Nanobody mutations at a mixed polar and hydrophobic site on a DUF6894 protein

The site posed a problem of mixed chemistry. Hydrophobic side chains lay among acidic and basic ones, on a surface built from helix, strand and loop, so a binder had to cover nonpolar patches while accommodating nearby charges and backbone polar groups. The target was a DUF6894 domain-containing protein from Methylobacterium, possibly a single domain of it, and the binder was a 112-residue nanobody (VHH). All structures and binding effects described here were predicted by computation, and none was measured.

Target sequence: MPLFYFHLHALSKLRQDEIGLELDSVEAAYLAAYHSVPGVAAELVREGLDPSQFKYVITNAKDRHLMTLPFSEALGAKVR

Starting nanobody: EVQLVESGGGLVQAGGSLRLSCVASGITSDDFPLAWYRQPPGNERDWVATIVKDFPGYADSVKGRFTVSRDNAKNTLYLQMNSLEPEDTATYYCWDLDNEIWGQGTLVTVSS

Residues are numbered sequentially along each chain, not by an antibody scheme. In the starting model, CDR2 of the nanobody met the target's helix at Glu27 and Tyr30, while Pro33 in CDR1 and Leu97 in CDR3 rested on its Val26. Framework residues Tyr37, Trp47 and Trp102 lay along the target segment from Arg64 to Thr68. Salt bridges joined binder Asp60, Lys63 and Glu100 to target Lys55, Glu73 and Lys62, respectively. Each design was made from the running best and compared with it.

Design 1. L97Y replaced the CDR3 leucine that lay against target Val26 and Leu66. Predicted affinity fell sharply, and the starting design remained the running best. No reliable binding arrangement emerged for the variant. The space between these aliphatic target residues probably suited a compact hydrophobic side chain better than a long ring with a hydroxyl tip.

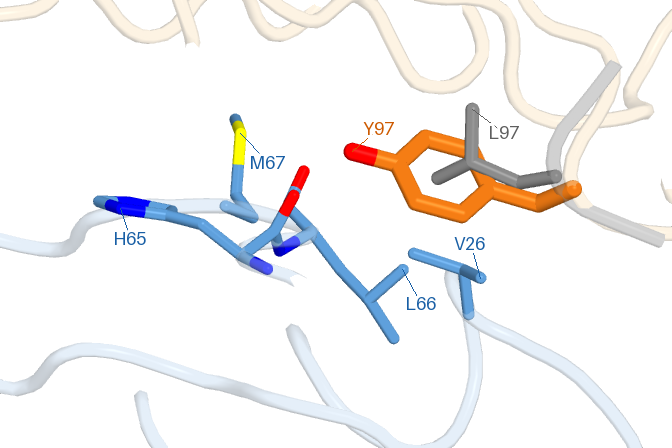
L97Y overlaid on the earlier design's pose near target Val26, His65, Leu66 and Met67, with the old side chain in gray, the new one in orange and target residues in blue. Only one of the repeated predictions is pictured each time, with dashes for its possible hydrogen bonds; the text follows the consensus of the predictions, so the two can differ.

Design 2. D54R reversed the charge of a CDR2 residue that had no consistent contact with the target. The mutation was computed to be favorable, and this design became the running best. Arg54 made no lasting contact either, but binder Trp47 now touched target Leu66 and formed a hydrogen bond to its backbone. Any benefit was therefore likely to be indirect, perhaps through a small adjustment in how the nanobody sat.

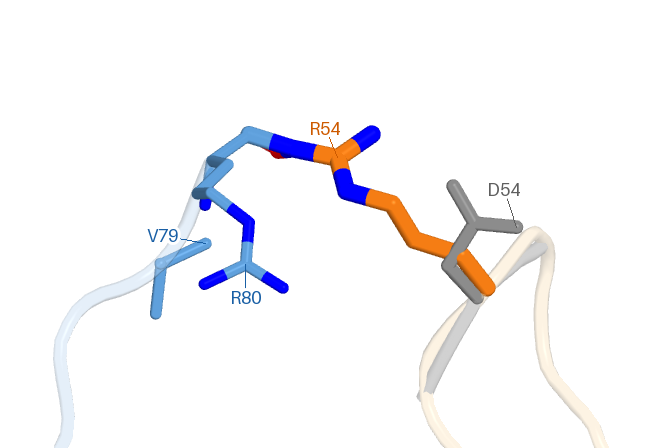
D54R, shown with target Val79 and Arg80.

Design 3. K53Y/R54W put aromatic residues at adjacent CDR2 positions. In the running best, Lys53 lay against target Glu27 and formed a salt bridge with it, whereas Arg54 had no persistent partner. The double mutant was a much poorer predicted binder and was dropped. It could not be placed on the target with confidence. Loss of the charge pair was a plausible cause, as was the added bulk, but the two mutations could not be separated here.

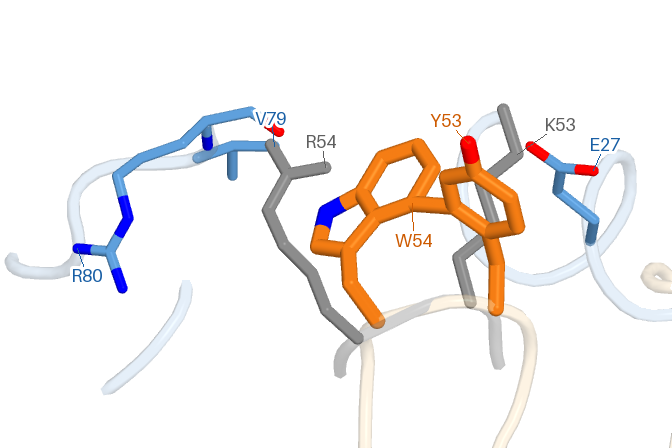
K53Y/R54W superimposed on the earlier design's pose, with target Glu27, Val79 and Arg80.

Design 4. K53L changed only the lysine that paired with target Glu27. This was expected to reduce affinity greatly, so Lys53 was retained. The model again gave no dependable complex. Leucine could offer nonpolar surface but no partner for a carboxylate, which suggested that the positive charge mattered. The same loss could have accounted for design 3 without any contribution from Trp54.

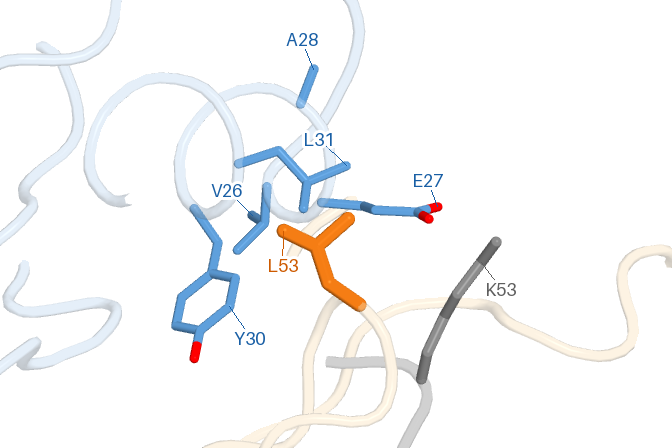
K53L placed on the earlier design's pose, beside target Val26, Glu27, Ala28, Tyr30 and Leu31.

Design 5. R54G removed the side chain of the binder's arginine, which had not engaged the target consistently. Predicted affinity fell, and Arg54 stayed. The glycine variant had no well-defined binding position. No lost contact at this residue explained the result, although glycine may have made CDR2 more flexible next to Lys53 and Phe55, both of which touched the target.

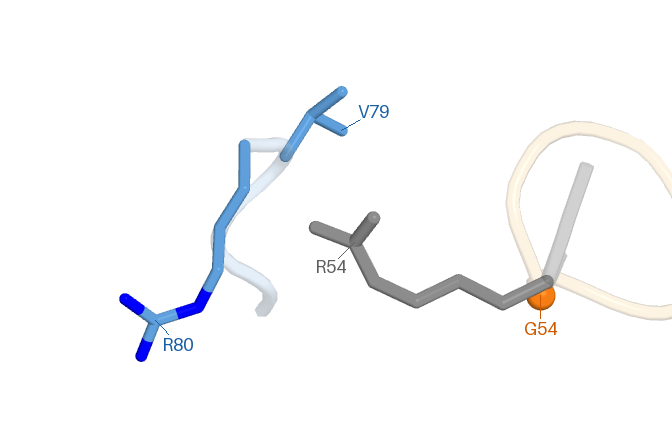
R54G, with target Val79 and Arg80 drawn.

Design 6. R54E exchanged the same non-contacting arginine for a long acidic residue. Predicted affinity was essentially unchanged, and the running best kept Arg54. Glu54 likewise formed no stable contact with the target. Because opposite charges performed alike, the gain in design 2 was unlikely to have come from positive charge. A longer polar side chain may simply have suited the loop better than aspartate or glycine did.

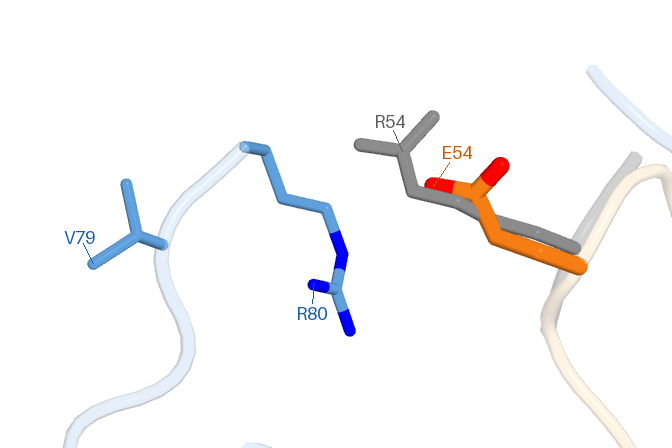
R54E in relation to target Val79 and Arg80.

Design 7. F55Y added a hydroxyl to the CDR2 phenylalanine that rested on target Tyr30. The mutation was computed to be strongly unfavorable and was not kept. No trustworthy bound structure was obtained, so the cause could only be inferred. The hydroxyl lengthened the side chain and may have reached a spot with too little room or no hydrogen-bonding partner.

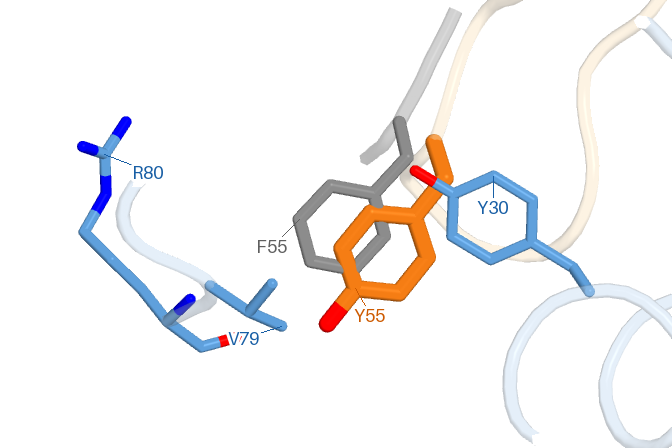
F55Y overlaid on the earlier design's pose, with target Tyr30, Val79 and Arg80.

Design 8. E100L replaced the CDR3 glutamate that formed a salt bridge with target Lys62. The result was a far poorer predicted binder, and Glu100 was preserved. The variant's position on the target was left uncertain. As at position 53, a hydrocarbon side chain had taken the place of one half of an ion pair, probably leaving the target's charge without a partner.

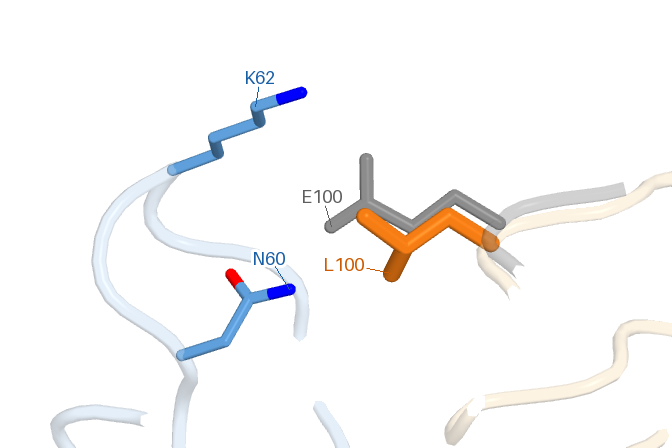
E100L superimposed on the earlier design's pose, near target Asn60 and Lys62.

Design 9. V52I lengthened by one carbon a CDR2 residue that touched only target Glu27. Predicted affinity rose, and the design became the running best, carrying Ile52 together with Arg54. Ile52 kept the contact with Glu27 and also reached target Val26, Tyr30 and Met67. The extra carbon appeared to fill a largely hydrophobic space between the target's helix and strand while preserving the branched shape of valine.

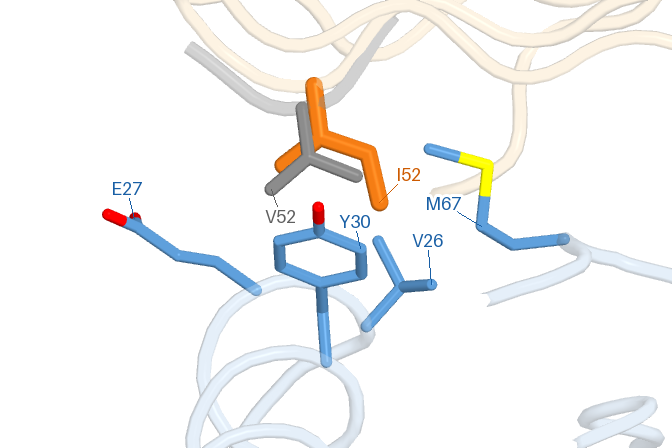
V52I among target Val26, Glu27, Tyr30 and Met67.

Design 10. F32I/L97I combined mutations in CDR1 and CDR3. Phe32 had no regular contact with the target, and Leu97 at this stage touched only target Val26. The pair was expected to enhance affinity, and both mutations were carried forward. Ile32 also made no consistent contact, whereas Ile97 lay against both Val26 and Leu66. Neighboring binder Asp98 gained contact with target Ser25 and a hydrogen bond to the backbone of Val26. A better-seated CDR3 was a reasonable explanation, but neither mutation was tested alone, so neither could be given the credit.

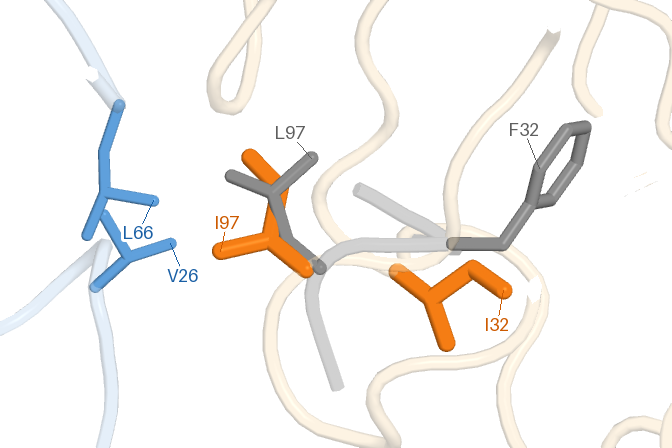
F32I/L97I, shown with target Val26 and Leu66.

Design 11. I52V restored valine in place of the isoleucine that touched target Val26, Glu27, Tyr30 and Met67. The reversion was computed to be unfavorable, and Ile52 remained. Val52 reached only Glu27, as it had originally. This mirrored design 9 in a different background and supported the inference that filling the space between helix and strand was useful.

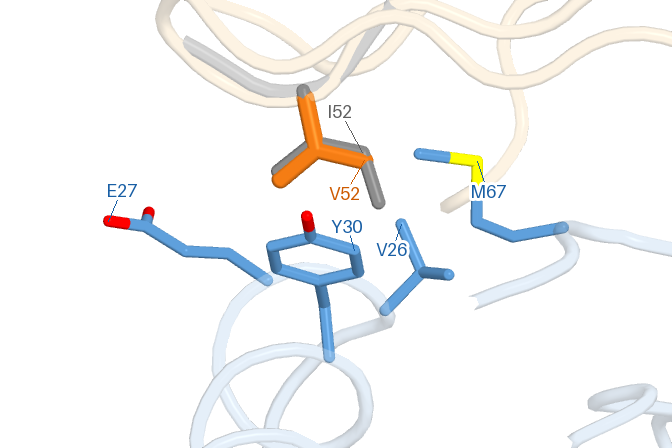
I52V, with target Val26, Glu27, Tyr30 and Met67.

Design 12. F55L substituted an aliphatic side chain for the binder ring lying on target Tyr30. The design was about as good a predicted binder as the running best, which kept Phe55. Leu55 still lay against Tyr30. This contact apparently did not require aromatic stacking, since a medium-sized hydrophobic group served about equally well.

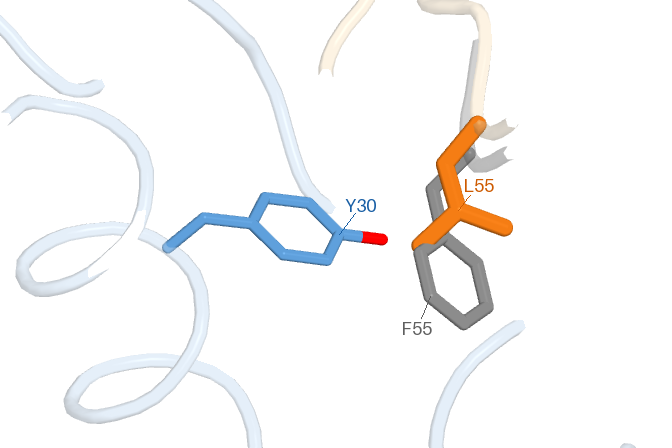
F55L beside target Tyr30.

Design 13. F55H placed a smaller, more polar ring at the position where phenylalanine met target Tyr30. The mutation was computed to be roughly neutral and was not adopted. His55 maintained the Tyr30 contact. Tolerance of both histidine and leucine suggested that the difficulty with tyrosine lay in its length or the placement of its hydroxyl, not in polarity as such, although tyrosine had been tested in an earlier background.

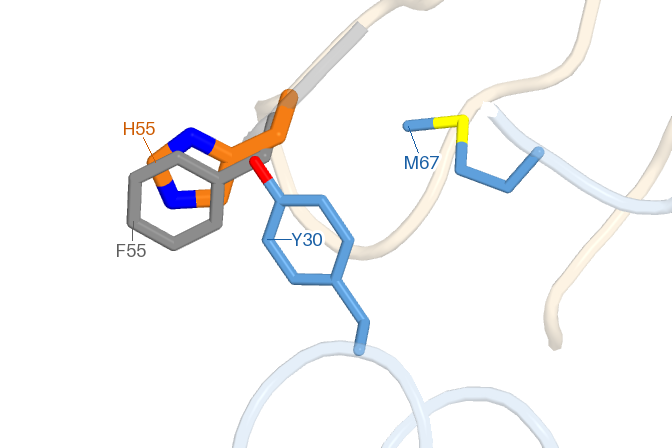
F55H, drawn with target Tyr30 and Met67.

Design 14. G57I introduced a branched side chain at a CDR2 glycine that only grazed target Met67 and Thr68. Predicted affinity fell steeply, and Gly57 was retained. Ile57 did contact target Tyr30 and Met67, but the nanobody moved on the target. Binder Thr50 lost its contact with Met67, Ile97 lost Leu66, and the salt bridge from binder Asp60 to target Lys55 disappeared. The new side chain probably acted as a wedge, gaining local contact at the expense of the wider interface.

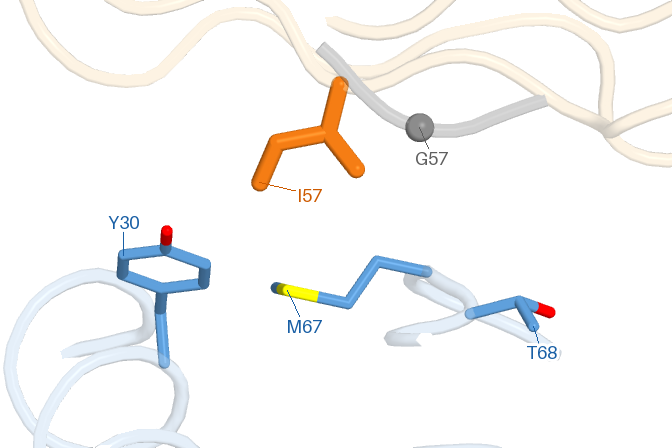
G57I near target Tyr30, Met67 and Thr68.

Design 15. T50L replaced the CDR2 threonine that hydrogen-bonded to the backbone of target Leu66 and lay against Met67. A large reduction in affinity was expected, and the running best was unchanged. The model could not settle on a credible complex. Leucine was bulkier and lacked a hydroxyl, so it may have both crowded the target strand and left a backbone group unpaired.

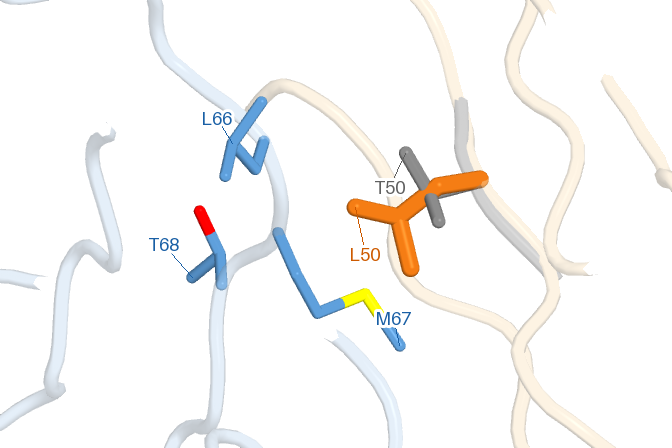
T50L placed on the earlier design's pose, along target Leu66, Met67 and Thr68.

Design 16. W95F reduced the size of the CDR3 aromatic residue that covered target Arg64 and Leu66. This design was a better predicted binder and became the running best. Phe95 stayed on Arg64 but no longer touched Leu66, so the contacts did not explain the improvement. The smaller ring may have fitted more easily beside binder Tyr37 and Trp102, which also lay against Arg64.

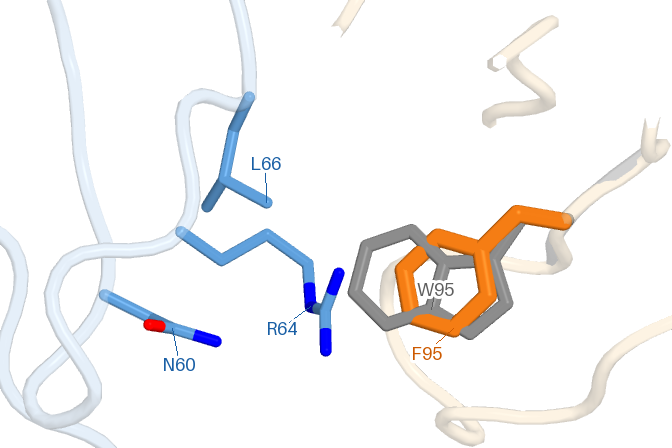
W95F, with target Asn60, Arg64 and Leu66.

Design 17. T50Q put a longer polar residue in place of the threonine that engaged the target's Leu66 backbone and Met67. The mutation was computed to be highly unfavorable, and Thr50 stayed. Gln50 still touched Met67, but its hydrogen bond went to the backbone of target Thr68 instead, while binder Asp98 gained contact with target Val26. These new interactions evidently did not compensate. Together with T50L, this suggested a need for a short side chain able to bond to Leu66, not merely a polar one.

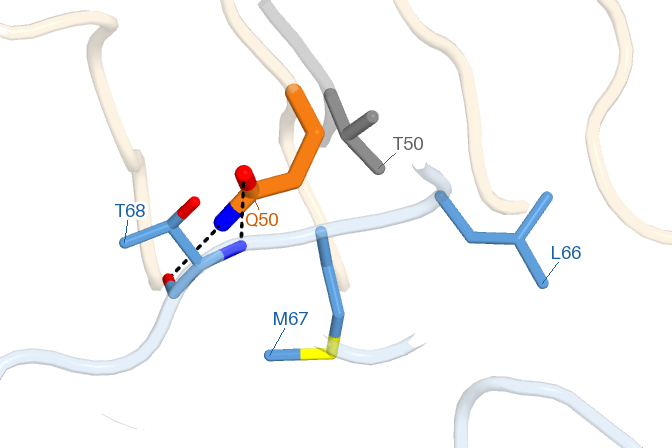
T50Q alongside target Leu66, Met67 and Thr68.

Design 18. I52F enlarged the isoleucine that sat among target Val26, Glu27, Tyr30 and Met67. Predicted affinity fell substantially, and Ile52 was kept. Phe52 touched Glu27, Tyr30 and Met67 but lost Val26. The space appeared to have a preferred size and shape, with valine too small to fill it and a rigid ring too large or too flat to fit well.

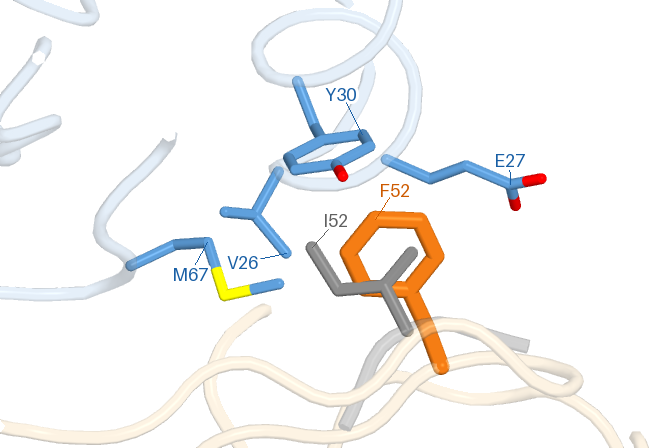
I52F among target Val26, Glu27, Tyr30 and Met67.

The best design overall was design 16, which carried F32I/V52I/D54R/W95F/L97I. It was a far better predicted binder than the starting nanobody, and its interface was modelled with confidence.

Final nanobody: EVQLVESGGGLVQAGGSLRLSCVASGITSDDIPLAWYRQPPGNERDWVATIIKRFPGYADSVKGRFTVSRDNAKNTLYLQMNSLEPEDTATYYCFDIDNEIWGQGTLVTVSS

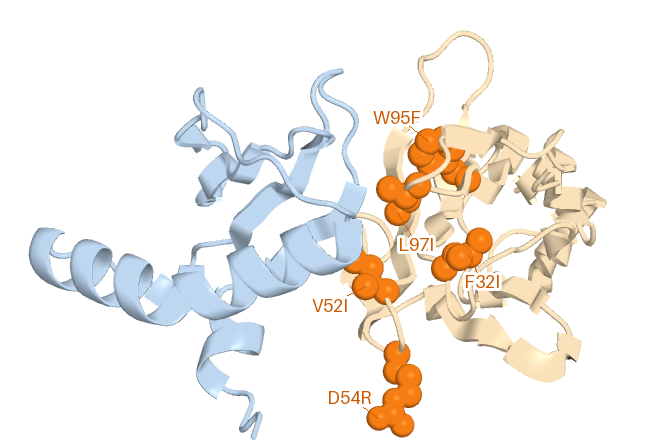
The whole final complex, with the target in pale blue, the binder in pale orange and the side chains that differ from the start as orange spheres.

The predictions favored closely fitted aliphatic side chains on the hydrophobic part of this target. Isoleucine was preferred at binder position 52, between target Val26, Tyr30 and Met67. Ile97 spanned target Val26 and Leu66, although it was only tested together with Ile32. At position 55, phenylalanine, leucine and histidine all covered target Tyr30 about equally well, and at position 95 phenylalanine was favored over tryptophan against target Arg64.

The predictions also favored keeping specific polar partners: binder Lys53 at target Glu27, Glu100 at target Lys62, and the short Thr50 at the backbone of target Leu66. Position 54 made no consistent contact and accepted a long side chain of either charge. Binder Pro33, Tyr37, Trp47, Asp60, Asp98 and Trp102 completed the modelled interface but were never mutated. The changes to avoid, by these predictions, were larger side chains at positions 50, 52 and 57, tyrosine at 55 or 97, glycine at 54, and hydrophobic replacements for Lys53 or Glu100.